Nanobody mutations at the surface of a Eubacteriales transcriptional regulator

The target is a predicted transcriptional regulator from Eubacteriales, possibly a single domain of the full protein.

Target sequence: MKDTHLTKSEEDLMEIFWQHETPLTSVEILEITKEHSWNGNYLHVMLRSLQKKGMIKVCGMLQYGNQYARQFEPAVTKAEYGVNLLLSKGLIDSISQVTVALAKSSENVDKKELISQLQEIIEKLKTE

Starting nanobody: DVQLVESGGGLVQAGGSLRLSCAASGFALRDYDVYWGRQAPGKGREWVSGIMTIGGQIAYASSVKGRFTISRDNAKNTLYLQMNNLKPEDTALYYCAKALDEEDTHIYWGQGTQVTVSS

Predicted complex (target, then binder):
Amino acid sequence: MKDTHLTKSEEDLMEIFWQHETPLTSVEILEITKEHSWNGNYLHVMLRSLQKKGMIKVCGMLQYGNQYARQFEPAVTKAEYGVNLLLSKGLIDSISQVTVALAKSSENVDKKELISQLQEIIEKLKTE
Amino acid sequence: DVQLVESGGGLVQAGGSLRLSCAASGFALRDYDVYWGRQAPGKGREWVSGIMTIGGQIAYASSVKGRFTISRDNAKNTLYLQMNNLKPEDTALYYCAKALDEEDTHIYWGQGTQVTVSS
């Protein structure tokens, strides 16, 4: 993972990639975001920036009439990005502190499921 | 005077190998996204592999990953496709291509070289 900073728009674009389970072309992204203020030139700039930052990669090409568009997919998962952010801020020195913070966000975390997942991780670590 | 001239095609038995070459003139390969594509009889043209200008990223279509290797020699201005473990479904006219820069809406294709894989 490259140590790079994303703009707010770049983060919004990455969220589209992470929520979409298949590769996307610029044509498809513009259709998904047609009610936003992003135009084709702006999108192109963001896509090249994300490529340079190692966040997306080209994985194919689709034909649209007599034209072709590159297909992109995430090069890093959303979790990997989040971990890299925490590392760059010096915030990961205890996984329990991060886990407690997530659990306190009642809107995003099921505490019983989190506890179950942590128990599974603990058991796996005991056998390694 | 952009030209892309493919060579190295031929008849090969399944499981065999071929190495395609694409001599480029009128532009430097390093400055553009460059691709291999192919067209089987009665089908549309399929993208096979590419080398991107950004970071030298290399990508392959899922049907050829692990069997084909794209490379280029910038000093000779030549693009290559090493094709191993060839299958009858790889039979196609193979094209070298240069993508236009930022717009990426037009691709300049060569004339192609025929690859025929017998079963």
């Amino acid at each position: 993972m490259k140590d790079t900073h994303l703009t707010k728009s770049e983060e919004d674009l990455m969220e589209i990639f992470w929520q979409h389970e298949t590769p996307l072309t610029s044509v498809e992204i513009l259709e998904i975001t047609k009610e936003h203020s992003w135009n084709g030139n702006y999108l192109h700039v963001m896509l090249r920036s994300l490529q340079k930052k190692g966040m997306i990669k080209v994985c194919g090409m689709l034909q649209y009439g007599n034209q072709y568009a590159r297909q992109f997919e995430p090069a890093v998962t959303k979790a990997e990005y989040g971990v890299n952010l925490l590392l760059s801020k010096g915030l990961i020195d205890s996984i329990s502190q991060v886990t407690v913070a997530l659990a306190k966000s009642s809107e995003n975390v099921d505490k019983k499921e989190l506890i179950s997942q942590l128990q599974e991780i603990i058991e796996k670590l005991k056998t390694e | 005077d952009v030209q892309l001239v493919e060579s190295g095609g031929g008849l090969v038995q399944a499981g065999g190998s071929l190495r395609l070459s694409c001599a480029a003139s009128g532009f430097a390969l390093r400055d553009y996204d460059v691709y291999w594509g192919r067209q089987a009889p009665g089908k549309g043209r399929e993208w096979v592999s590419g080398i991107m200008t950004i970071g030298g990223q290399i990508a392959y279509a899922s049907s050829v990953k692990g069997r084909f290797t794209i490379s280029r020699d910038n000093a000779k201005n030549t693009l290559y496709l090493q094709m191993n473990n060839l299958k009858p479904e790889d039979t196609a006219l193979y094209y070298c291509a240069k993508a236009l820069d930022e717009e990426d809406t037009h691709i300049y294709w060569g004339q192609g070289t025929q690859v025929t894989v017998s079963s």

The target's site combines helical residues (His44, Arg48, Gln51 and Lys52) with strand residues (Lys57 to Met61 and Gln67 to Arg70), placing positive charges beside nonpolar side chains. Numbering runs sequentially along each chain and follows no antibody scheme. All structures and effects on binding described here come from computation, not from experiment.

What happens when Asp104Glu lengthens an acidic side chain in the binder's CDR3 loop?

Prediction: The modelled interaction is essentially unchanged. Asp104 forms a salt bridge with target Arg70, and glutamate keeps that bridge while also resting against the arginine. The two acids appear interchangeable here, and the starting design remains the running best.

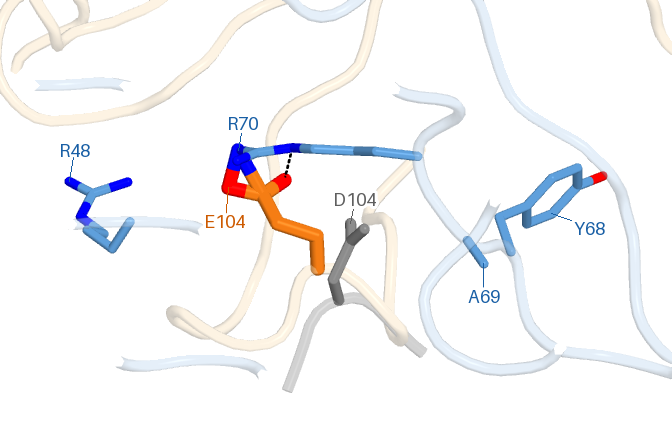
Asp104Glu near target Arg48, Tyr68, Ala69 and Arg70, with the old side chain gray, the new one orange and target residues blue. Here and below, any dashes link polar atoms that lie close in one sampled model; the discussion ignores those that don't recur across predictions.

How does the binder respond to Gln57Leu in CDR2?

Prediction: The mutation is expected to reduce affinity. Gln57 lies against target Lys57, whereas the mutant cannot be placed reliably. A polar amide may suit the surroundings of this lysine better than leucine, whose side chain cannot form hydrogen bonds.

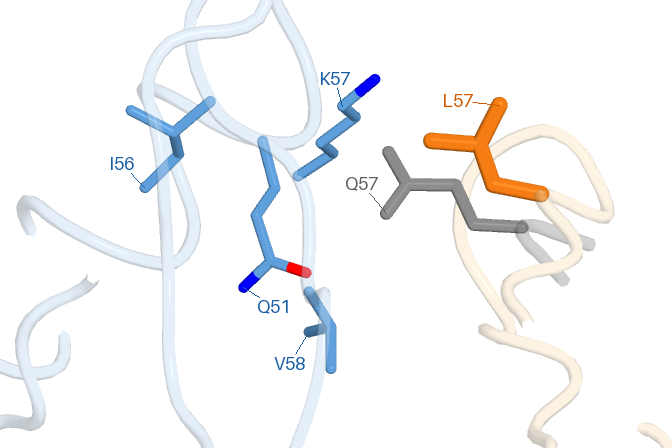
Gln57Leu with target Gln51, Ile56, Lys57 and Val58.

What does Tyr35Ile do in CDR1?

Prediction: The modelled interface holds about level, and the mutation is not kept. Tyr35 touches target Met61 and hydrogen-bonds to target Arg70. Isoleucine retains only the methionine contact, while binder Glu102 gains packing and a salt bridge with target Arg48. That gain may offset the missing hydrogen bond.

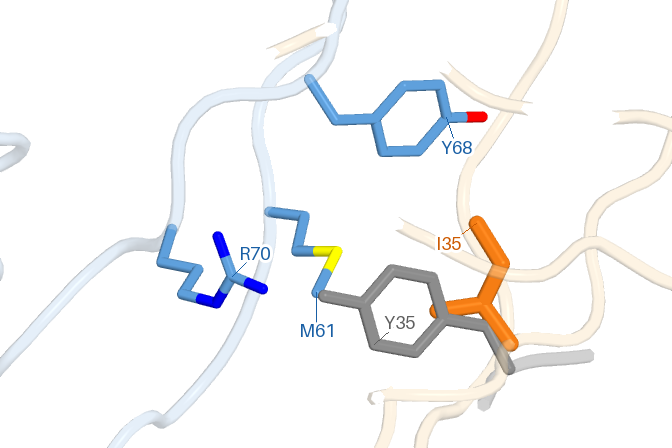
Tyr35Ile with target Met61, Tyr68 and Arg70.

What follows from adding a negative charge to CDR3 with Leu100Glu?

Prediction: Expected affinity stays about the same, so Leu100 remains. The leucine only grazes target Arg70, while Glu100 hydrogen-bonds to it through the backbone, which does not require an acidic side chain. The backbone of binder Asp101 also bonds to target His44, and binder Thr105 meets target Ala69, but binder Ile107 leaves target Met61. The contacts shift without an evident net benefit.

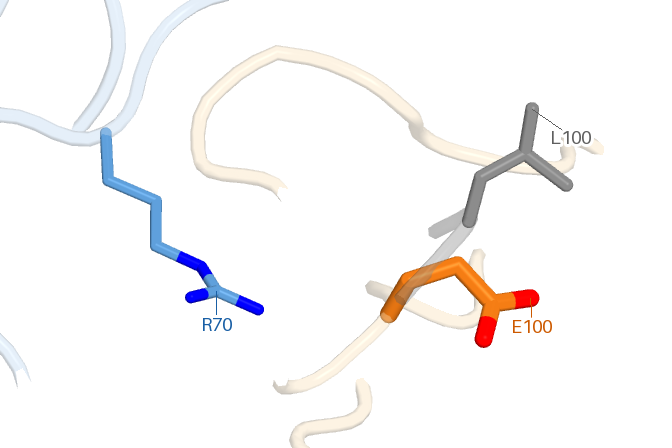
Leu100Glu beside target Arg70.

How does Tyr35Ala in CDR1 compare with the running best?

Prediction: The modelled interaction gets weaker. Tyrosine reaches target Met61 and Arg70, and the alanine mutant has no dependable bound arrangement. Since isoleucine is tolerated in this same design, nonpolar bulk against the methionine probably matters more than the hydrogen bond.

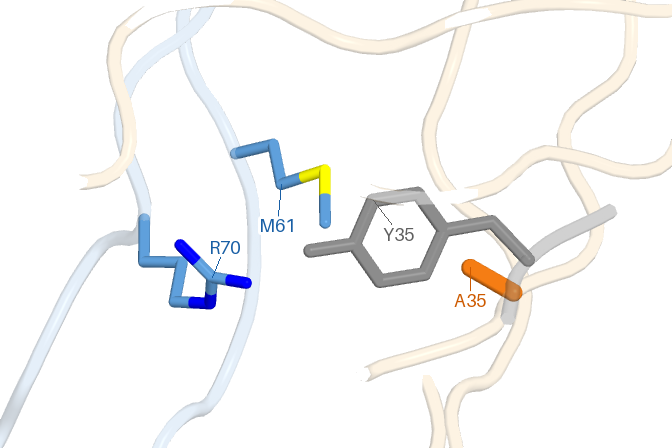
Tyr35Ala with target Met61 and Arg70.

What comes of placing an aromatic ring in CDR2 with Ala59Tyr?

Prediction: The mutation is computed to be roughly neutral and is left behind. Ala59 contacts target Cys59, and tyrosine extends to target Gly60 as well. Binder framework residue Trp47 trades target Gly60 for Tyr68, binder Glu102 meets target Arg48, and binder Thr105 hydrogen-bonds to the backbone of target Tyr68. These added contacts do not explain the flat result.

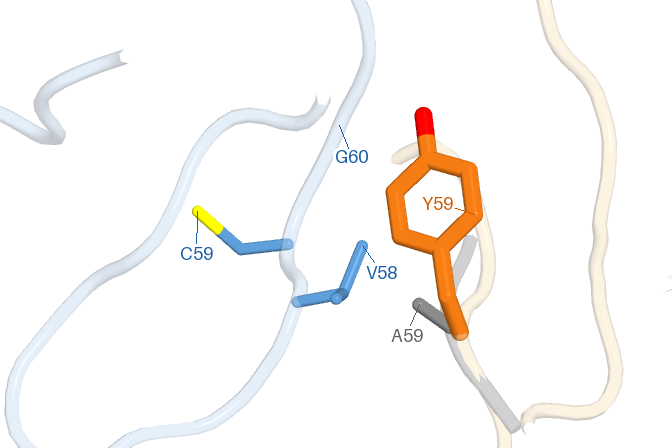
Ala59Tyr with target Val58, Cys59 and Gly60.

And what of a ring in CDR3, with Leu100Tyr?

Prediction: There is little change in the modelled interaction, and the running best stands. Leucine's faint contact with target Arg70 gives way to a hydrogen bond from the Tyr100 backbone. Glutamate behaves similarly, suggesting that the side chain at this position contributes little.

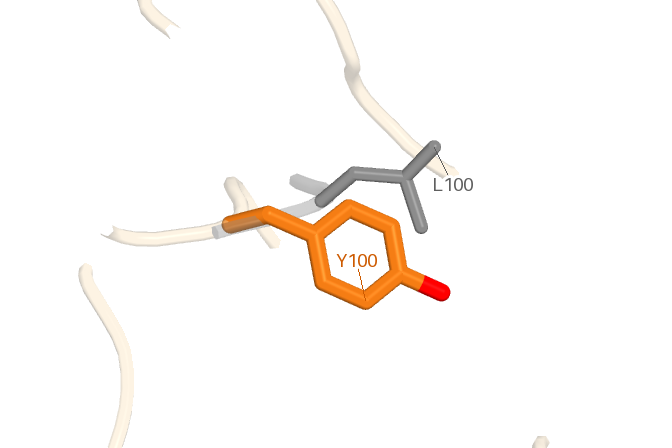
Leu100Tyr, with no target residue near enough to be drawn.

What is the joint effect of Asp33Tyr/Met52Gln, in CDR1 and CDR2?

Prediction: The modelled interface deteriorates sharply. In the running best, Asp33 forms a salt bridge with target Arg70 and Met52 sits against target Val58. How the mutant would dock is uncertain. Removing a charge pair and making a nonpolar contact polar could both be costly, but this mutant cannot separate their effects.

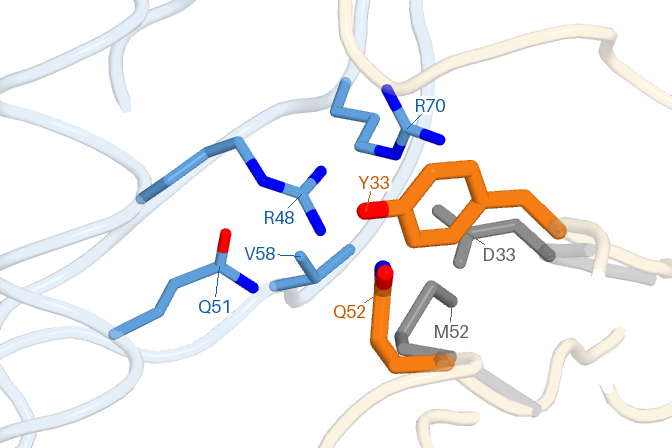
Asp33Tyr/Met52Gln laid onto the earlier design's pose, with target Arg48, Gln51, Val58 and Arg70.

What happens when Asp33Lys reverses a charge in CDR1?

Prediction: The reversal is computed to be unfavorable. It removes the acid that pairs with target Arg70, and no trustworthy complex emerges. Lysine would bring a positive charge toward the arginine, so both lost attraction and added repulsion are plausible causes.

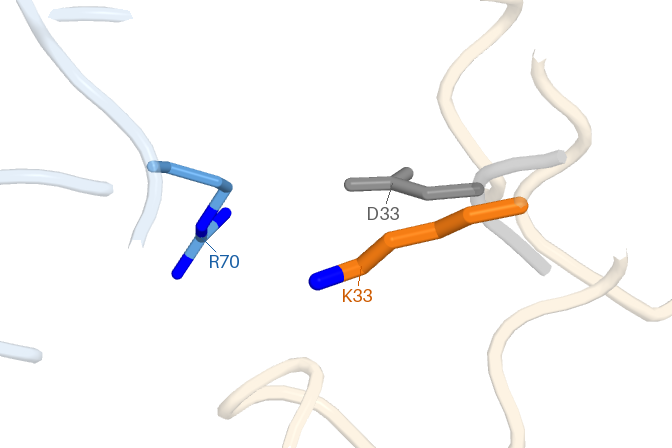
Asp33Lys beside target Arg70.

How does Ile54Glu fare, where CDR2 meets the helical part of the site?

Prediction: Affinity is expected to fall. Ile54 nestles against target Arg48, Gln51 and Lys52, while the mutant's placement is unresolved. Arginine and lysine have long hydrocarbon stems beneath their charged tips, and nonpolar packing on those stems may be worth more here than an opposite charge.

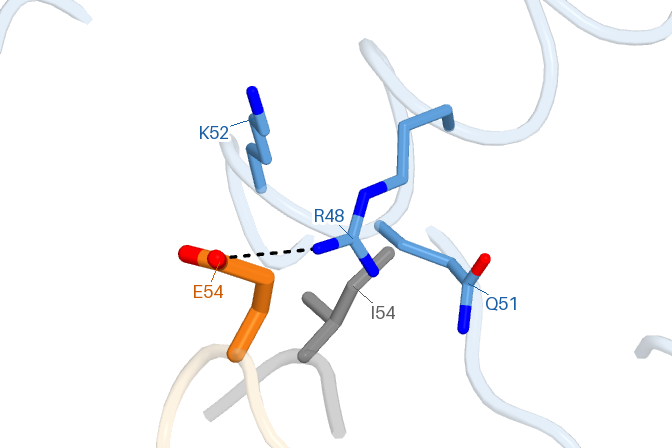
Ile54Glu with target Arg48, Gln51 and Lys52.

What does Thr105Leu change in CDR3?

Prediction: The modelled interface is about as good as before, so Thr105 stays. Threonine contacts target Gln67, whereas leucine contacts target Ala69, and binder Tyr35 loses its hydrogen bond to target Arg70. One packing partner seems able to stand in for the other.

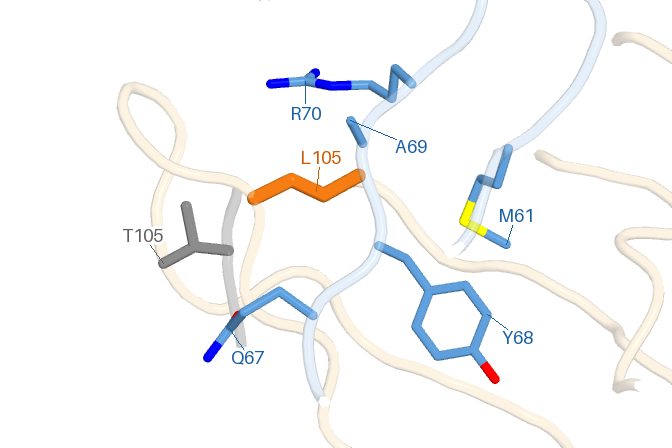
Thr105Leu with target Met61, Gln67, Tyr68, Ala69 and Arg70.

What happens when Asp104Ala takes an acid out of CDR3?

Prediction: The mutation is expected to enhance affinity greatly, and this mutant becomes the running best. The salt bridge from Asp104 to target Arg70 is replaced by alanine packing against that residue. Binder Glu102 now leans on target Arg48 and hydrogen-bonds through its backbone to target Arg70, while binder Glu103 hydrogen-bonds to target His44. Binder Tyr35 loses its bond to target Arg70.

Because aspartate and glutamate perform alike at position 104, a reasonable inference is that a small, uncharged residue lets the loop settle in a way that neither acid allows.

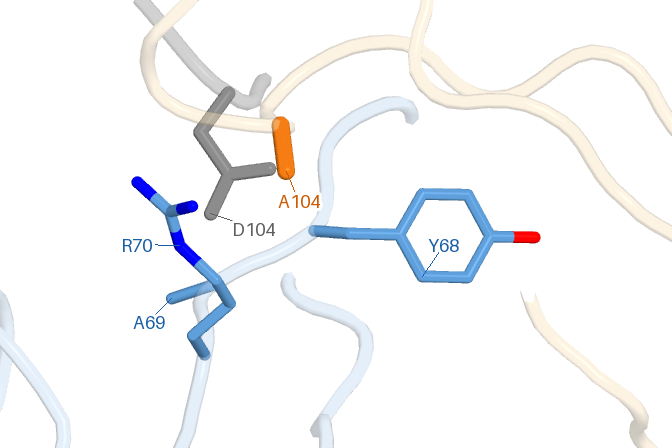
Asp104Ala with target Tyr68, Ala69 and Arg70.

With Ala104 in the binder, what does Tyr35Ile do in CDR1?

Prediction: The modelled interaction gets much weaker. Tyr35 still rests on target Met61 in the running best, but the isoleucine mutant finds no convincing placement. The hydrogen bond to target Arg70 is already absent, so its loss cannot be the cause. The rearranged interface may depend more on the ring's shape, which would explain why the same mutation is neutral in the starting design.

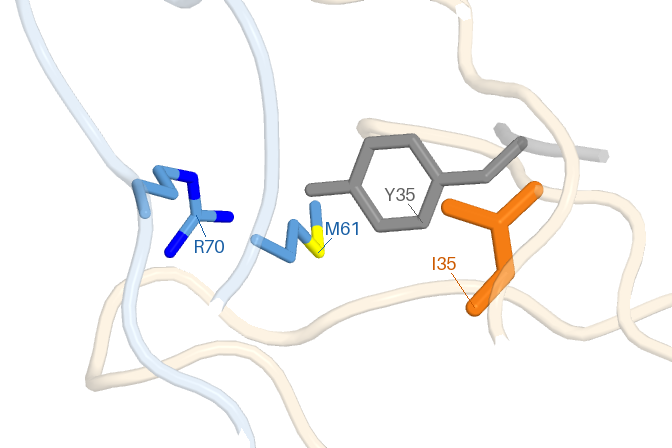
Tyr35Ile with target Met61 and Arg70.

How does Ala59Phe in CDR2 affect the running best?

Prediction: Expected affinity hardly moves, and the mutation is not carried forward. Ala59 now only brushes target Val58, while phenylalanine covers target Val58, Cys59 and Gly60. Binder Trp47 gains target Tyr68 but gives up Cys59 and Gly60, and binder Glu102 loses its packing on target Arg48. Like tyrosine here, the ring seems partly to take over surface that the tryptophan already covers.

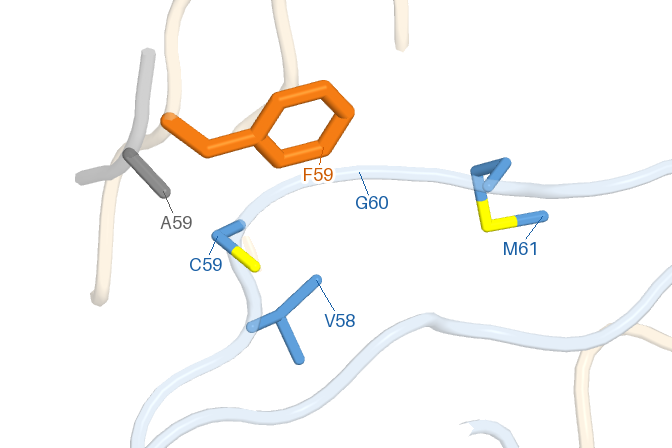
Ala59Phe with target Val58, Cys59, Gly60 and Met61.

What is the joint effect of Thr53Glu/Glu103Tyr, in CDR2 and CDR3?

Prediction: The modelled interface improves, and both mutations join Asp104Ala in the running best. Thr53 has no consistent partner, whereas Glu53 forms a salt bridge with target Arg48. Tyr103 keeps the packing that Glu103 makes on target His44, but gives up the hydrogen bond to it and a salt bridge with target Arg70. The new charge pair and an aromatic ring beside histidine are both chemically sensible, though neither mutation can be credited alone.

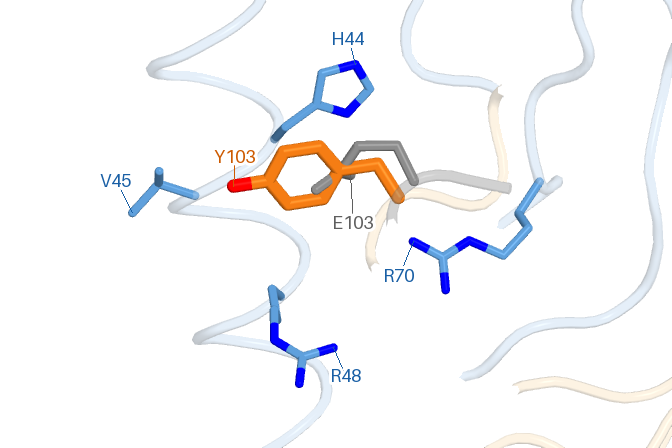
Glu103Tyr with target His44, Val45, Arg48 and Arg70.

What comes of giving a CDR2 glycine a side chain with Gly55Asn?

Prediction: The mutation is computed to be favorable and is kept. Gly55 makes no lasting contact with the target, while Asn55 hydrogen-bonds to the backbone of target Gln51. The short amide probably adds a polar anchor next to the packing of binder Ile54.

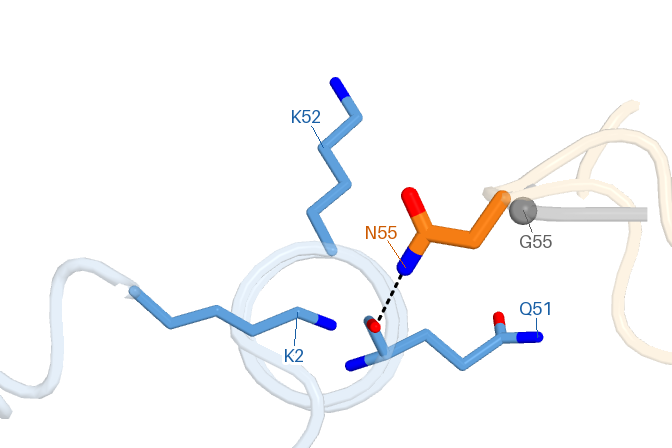
Gly55Asn with target Lys2, Gln51 and Lys52.

The best design overall carries Thr53Glu/Gly55Asn/Glu103Tyr/Asp104Ala. Its interface is modelled with confidence, and its predicted interaction is far stronger than that of the starting nanobody.

Final sequence: DVQLVESGGGLVQAGGSLRLSCAASGFALRDYDVYWGRQAPGKGREWVSGIMEINGQIAYASSVKGRFTISRDNAKNTLYLQMNNLKPEDTALYYCAKALDEYATHIYWGQGTQVTVSS

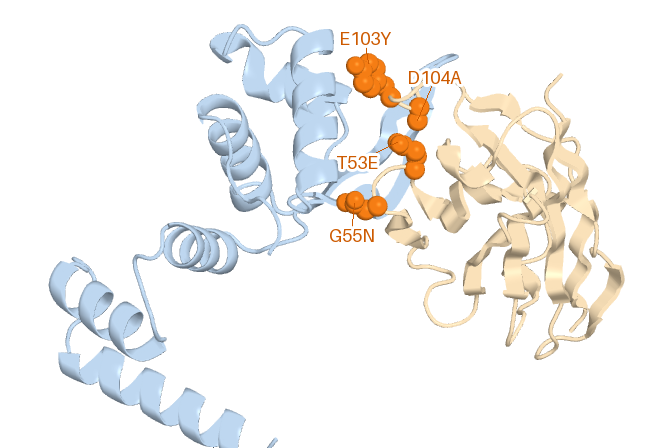
The whole final complex, with the target pale blue, the binder pale orange and side chains that differ from the start as orange spheres.

What does this target want from a binder?

The predictions favor acids placed to meet the target's arginines: binder Asp33 at Arg70, and binder Glu53 and Glu102 at Arg48. On the helical part of the site, they favor nonpolar Ile54 against target Arg48, Gln51 and Lys52, with Asn55 bonding to the target backbone. In CDR3, they prefer small, uncharged Ala104 against target Arg70, and the best design sets Tyr103 against target His44.

Along the strands, the favored design uses bulky side chains: Tyr35 on target Met61, Trp47 across target Cys59 to Met61, Met52 on target Val58, and Ile107 and Trp109 on target Tyr68. Polar Gln57 lies beside target Lys57 and bonds to the backbone of target Val58. The replacements tried at binder positions 59, 100 and 105 offer no computed advantage.

The predictions argue against lysine at binder position 33, the Asp33Tyr/Met52Gln pair, leucine at 57, and shrinking Tyr35, especially once Ala104 is present. They also disfavor acids at binder positions 54 and 104, even though both face positively charged target residues.